Substitutions in a nanobody against a Sigma 54 modulation protein

The target is the Sigma 54 modulation protein / S30EA ribosomal protein of the Microgenomates group, possibly a single domain of it: MGIMELVMRIGFLWSGLDNKKERREGVVRKRLMSLGRLLSNFSKESQRARVGIYKRERWGYRVKFEMELPGKKIFAEGKGKDLIKTVVEVREKVKRQIKGHVERLRGN

The starting nanobody, numbered sequentially along the chain rather than by an antibody scheme, is: QVQLVESGGGLVRTGGSLRLSCAASGSDSDIFSAKWYRQAPGLQREWIATIDSDGDNTYASSVEGRFTGSRENEETVYLYLNNLEPEDTAVYYCEVRLLFSFRSYWGQGTQVTVSS

All structures and outcomes here are computed predictions, and none has been measured in a laboratory.

1. What does S53->A/S104->T do to the starting nanobody? The pair is predicted to impair binding, so the starting sequence remains the baseline, the best design so far. Alanine removes a hydroxyl group from CDR2, while threonine adds a methyl group in CDR3. The nanobody cannot be placed reliably on the target either before or after, so there are no dependable contacts to explain the difference.

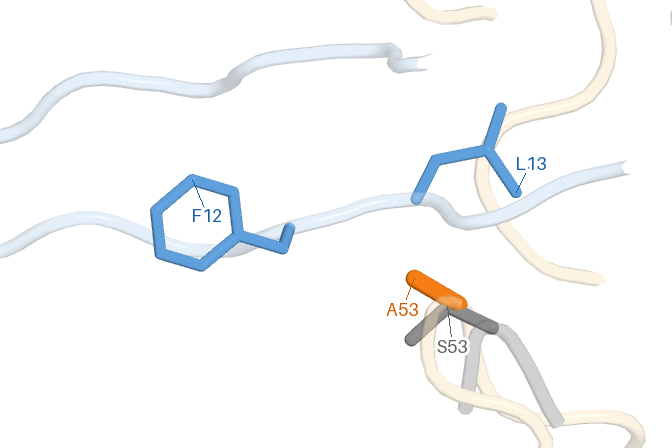
S53->A near target F12 and L13, with the old side chain in gray, the new one in orange and target residues in blue. The close-ups each come from a single predicted structure, whose polar contacts are dashed; some don't hold up in repeat predictions, and the text doesn't count them.

2. How does CDR3 respond to L99->A/F102->V? Predicted affinity is lower, and both substitutions are dropped. Each shrinks a hydrophobic side chain, leaving less surface to bury against a partner. That could be the cost, but the docking is uncertain for both designs, and the two substitutions cannot be judged separately.

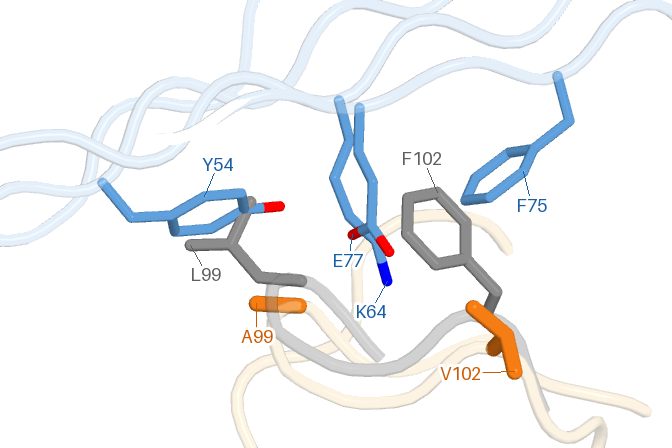
L99->A/F102->V with target Y54, K64, F75 and E77, the old binder overlaid on the new pose.

3. What comes of S53->N/F102->L? This variant is predicted to bind worse than the baseline and is set aside. CDR2 gains a larger polar group, and CDR3 exchanges a flat aromatic ring for a branched aliphatic chain. With no trustworthy placement on the target, neither change can be tied to a particular interaction.

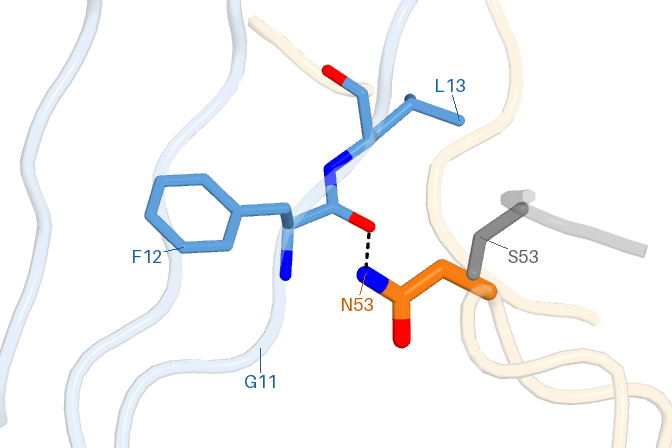
S53->N with target G11, F12 and L13.

4. How do the larger aromatics of F100->Y/F102->W fare in CDR3? They are predicted to be deleterious together, so both phenylalanines stay. Tyrosine and tryptophan keep a ring while adding bulk and a group that can form hydrogen bonds. Such groups generally need a partner when buried, but the binding geometry is too uncertain to say whether that matters here.

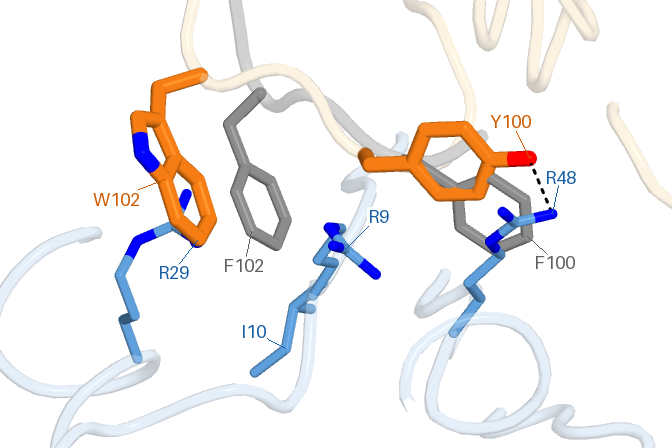
F100->Y/F102->W with target R9, I10, R29 and R48, the old binder overlaid on the new pose.

5. What follows when D30->P/D54->N replaces an aspartate in both CDR1 and CDR2? Predicted binding is reduced, and the baseline stands. Proline restricts the backbone and removes its amide hydrogen, whereas asparagine keeps the shape of aspartate without its charge. No reliable complex emerges, and this result alone cannot say whether one substitution or both are responsible.

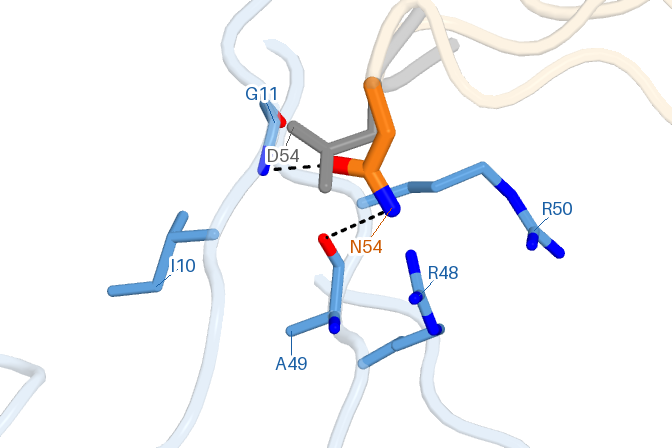
D54->N with target I10, G11, R48, A49 and R50, the old binder overlaid on the new pose.

6. What is the effect of L99->R on its own? It is predicted to impair binding, so leucine is retained. The substitution puts a long, positively charged side chain in place of a hydrophobic one in CDR3. The target is rich in lysine and arginine, which makes repulsion a possible reason, although there is no settled structure to support it.

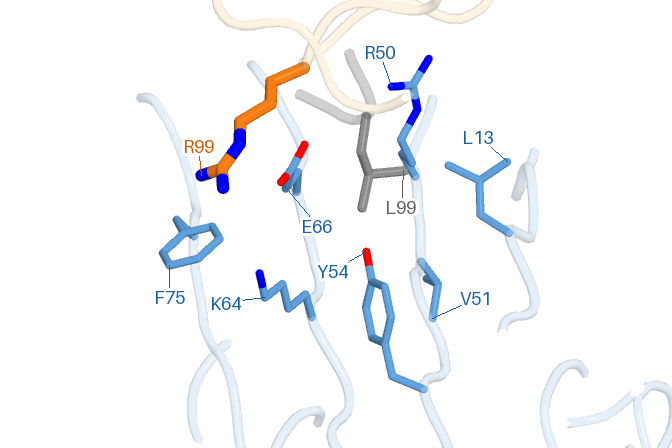
L99->R with target L13, R50, V51, Y54, K64, E66 and F75.

7. Does S101->Q make a difference in CDR3? The variant has a lower predicted affinity and is not kept. Glutamine is polar like serine, but longer and more flexible. The nanobody's position on the target remains unresolved, so contacts offer no explanation.

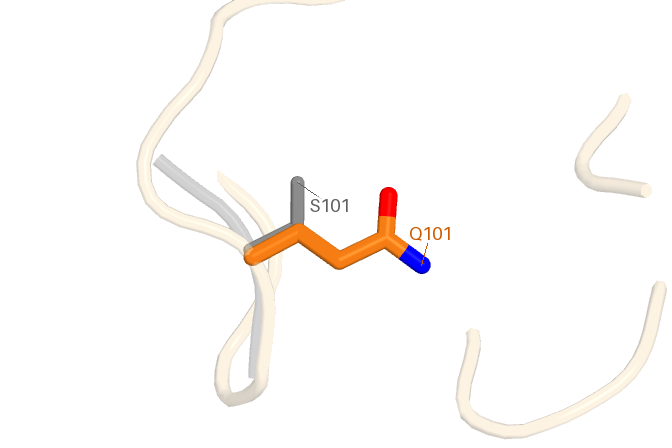
S101->Q, with no target residue near enough to be drawn.

8. How does the conservative pair D30->E/F100->Y compare with the baseline? It is predicted to bind worse and is discarded. Glutamate holds the negative charge of CDR1 one carbon farther out, and tyrosine adds a hydroxyl to the CDR3 ring. Even modest chemical changes can shift a prediction, though neither design is docked firmly enough to show why.

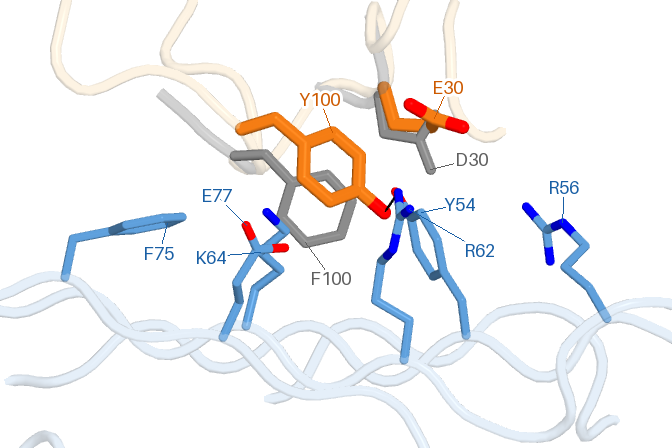
D30->E/F100->Y with target Y54, R56, R62, K64, F75 and E77, the old binder overlaid on the new pose.

9. What happens with D30->S/F102->L? Predicted binding is reduced, leaving the baseline as it was. CDR1 loses a charge and CDR3 loses a ring, and the arrangement of the complex is still in doubt. Every variant so far that alters binder D30 or F102 has fallen behind, but each has carried a second substitution, so the evidence on either position is indirect.

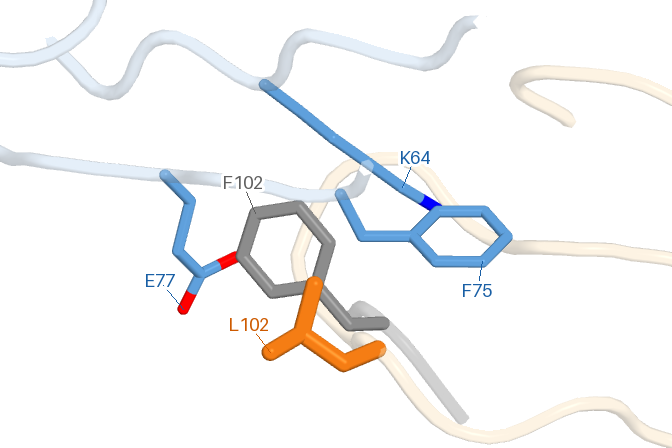
F102->L with target K64, F75 and E77, the old binder overlaid on the new pose.

10. What does S53->D/F100->Y bring? The combination is predicted to be deleterious, and neither substitution is carried forward. It adds an acid to a CDR2 loop that already holds D52, D54 and D56, along with the extra hydroxyl in CDR3. Although the target is basic overall, the added negative charge does not yield a dependable binding mode in this pairing.

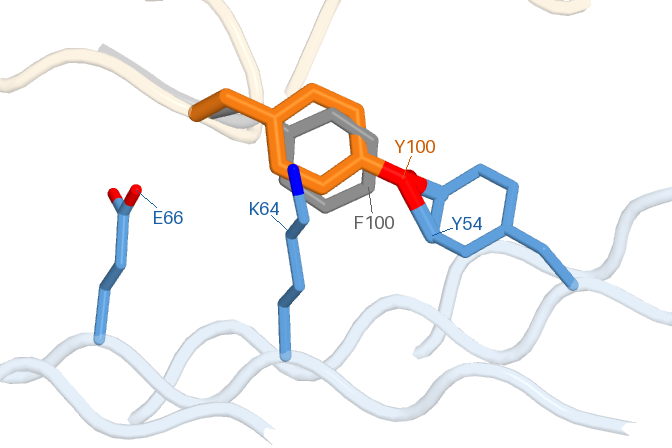
F100->Y with target Y54, K64 and E66, the old binder overlaid on the new pose.

11. How does CDR2 take D54->W? The nanobody is predicted to bind worse, so the substitution is rejected. Tryptophan removes a negative charge and introduces the bulkiest side chain available. Its size may suit the loop poorly, but that is an inference from chemistry, since no credible contacts are available for either residue.

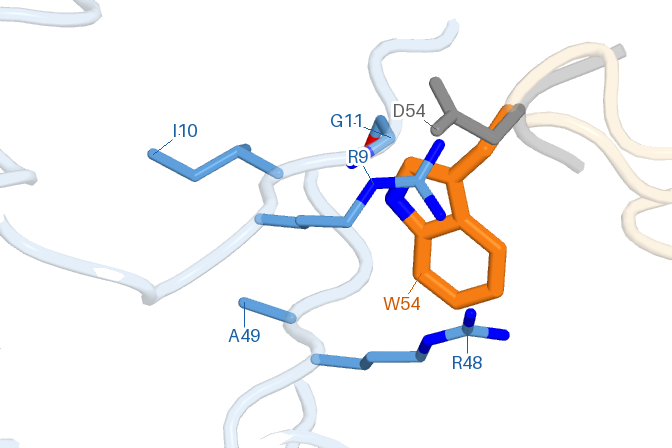
D54->W with target R9, I10, G11, R48 and A49, the old binder overlaid on the new pose.

12. What results from D56->G, in the same loop? Predicted affinity is lower, and binder D56 stays. Glycine takes away a carboxylate and makes the backbone more flexible. Either effect could matter, and with the docking still undetermined they cannot be told apart.

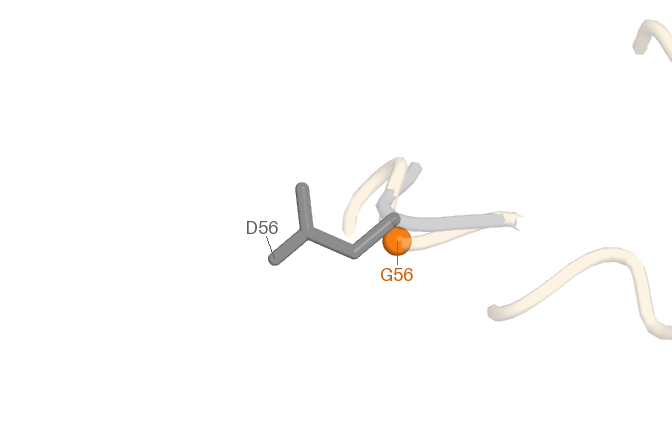
D56->G with the old binder overlaid on the new pose and no target residue near enough to be drawn.

13. What does D54->N do by itself? Predicted binding is greatly improved, and this variant becomes the baseline. Where the aspartate design had no reliable placement, the nanobody now settles on the target, with binder N54 hydrogen bonding to R23 in a target helix, both through its backbone and through its side chain. Simple charge matching does not explain this, because aspartate should be attracted to arginine. A plausible reading is that this acidic loop prefers a small, neutral residue here, which would also fit the poor prediction for tryptophan. The same substitution was part of trial 5, so D30->P appears to have cancelled its benefit there.

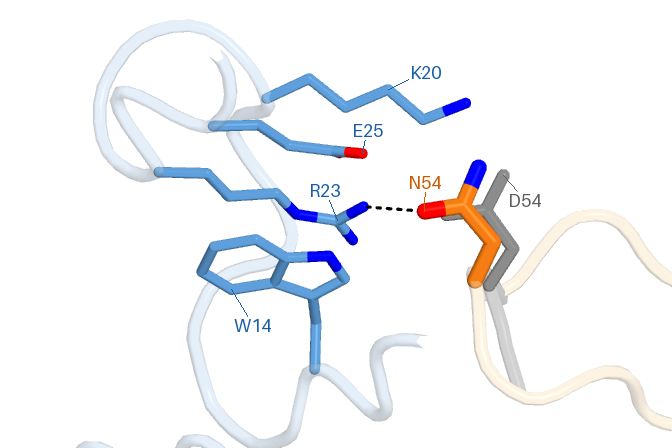
D54->N with target W14, K20, R23 and E25.

14. Where does N54->D/G55->E take the new baseline? It is predicted to bind far worse, so N54 and G55 are kept. The hydrogen bonds from binder N54 to target R23 disappear, along with any clear placement of the nanobody. Binder G55 had no consistent contact with the target, though glycine may help the loop to turn. Restoring D54 simply undoes trial 13 and could account for the loss, so little can be concluded about the glutamate.

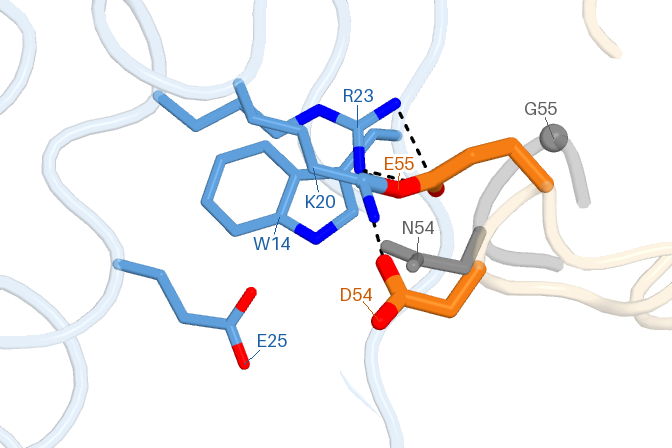
N54->D/G55->E with target W14, K20, R23 and E25.

15. What is the result of S53->G/L98->I, in CDR2 and CDR3? Predicted affinity is much higher, and the baseline takes on both substitutions. Binder S53 had hydrogen bonded to the backbone of target F12 and rested against L13. Glycine gives up those contacts but preserves the main-chain hydrogen bond with W14, in the same target strand. Binder L98 had a backbone hydrogen bond to target R50, whereas I98 makes no lasting contact. The gains lie elsewhere: binder D30 now lies against target Y54, binder N54 hydrogen bonds to target W14, and binder E74, in the framework, hydrogen bonds to target S15. Meanwhile, the backbone bond from binder N54 to target R23 is lost, as are the salt bridge from binder D56 to target K20 and the contact of binder L99 with target G52. The nanobody may be seating itself differently against the strands, perhaps helped by the flexibility of glycine. The contacts alone do not explain so large a gain, however, and neither substitution can claim it.

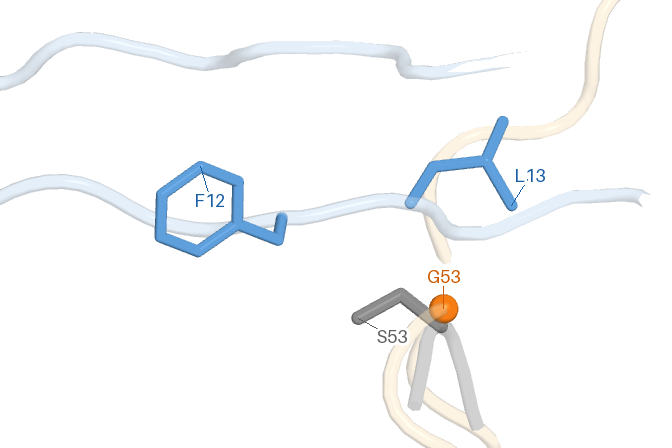
S53->G with target F12 and L13.

16. What happens when N54->G/R97->Y is applied to that design? The pair is predicted to improve binding and is carried forward. In CDR3, binder R97 had pressed against target R50, bringing like charges together. Y97 removes that repulsion, lies against both R50 and E66 of the target, and hydrogen bonds to each. A neutral ring with a hydroxyl is a natural match for such a patch of mixed charge. In CDR2, G54 gives up the side-chain hydrogen bonds that asparagine made to target W14 and R23, but reaches R23 through its backbone, and binder D56 recovers its salt bridge with target K20. The amide of N54 is therefore dispensable in this setting, consistent with a preference for a small, neutral residue. The tyrosine offers the more obvious chemical reason for the gain, but the two substitutions were not tried apart.

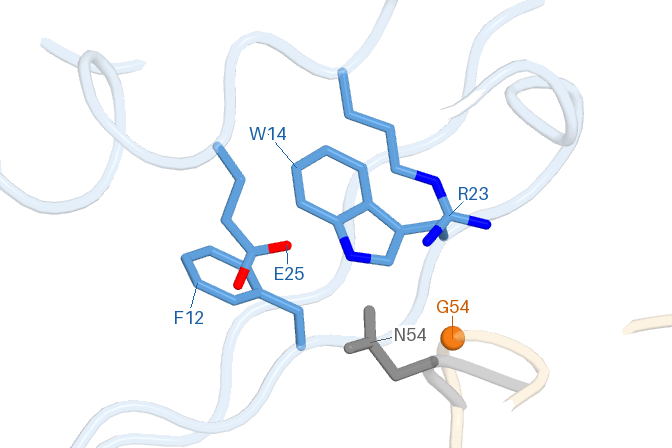
N54->G with target F12, W14, R23 and E25.

The best design overall is that of trial 16, which carries S53->G/D54->G/R97->Y/L98->I relative to the start. It has a confidently modelled interface and is predicted to bind far better than the starting nanobody.

Its sequence is: QVQLVESGGGLVRTGGSLRLSCAASGSDSDIFSAKWYRQAPGLQREWIATIDGGGDNTYASSVEGRFTGSRENEETVYLYLNNLEPEDTAVYYCEVYILFSFRSYWGQGTQVTVSS

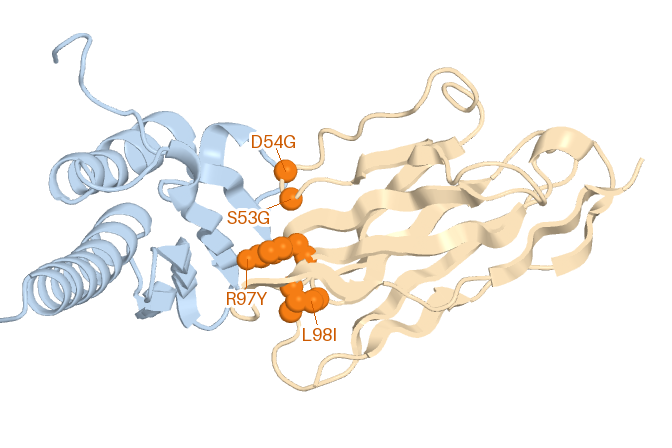
The whole final complex, with the target in pale blue, the binder in pale orange and the side chains that differ from the start as orange spheres.

The predictions favor a binder that covers the target's strands with hydrophobic side chains and pairs acids with the basic residues around them. In CDR3, F100 lies against target K64, F65, E66, F75 and E77 and makes a backbone hydrogen bond to E66, while F102 covers target E66, M67, E68, K73 and F75. Binder L99 rests on target R50, K64 and E66, and binder Y97 supplies a neutral ring and hydrogen bonds for R50 and E66. From CDR1, F32 covers target G11, F12, L13 and R50, with framework R71 also against L13.

In CDR2, the predictions favor small, uncharged residues that let the backbone do the bonding: binder G53 to target W14, and binder G54 to target R23, with asparagine also serving at position 54. The acids belong where they have partners. Binder D30 forms a salt bridge with target K64 and a hydrogen bond with Y54, binder D56 pairs with target K20, and binder E74 pairs with target R56 while hydrogen bonding to S15.

The predictions weigh against aspartate or tryptophan at binder position 54, proline at 30, arginine at 99, glutamine at 101 and glycine at 56, and they suggest keeping positive charge away from target R50. Keeping L99, F100 and F102 is also favored, with the caution that their replacements were tried only on the unreliably docked starting design, and mostly in pairs.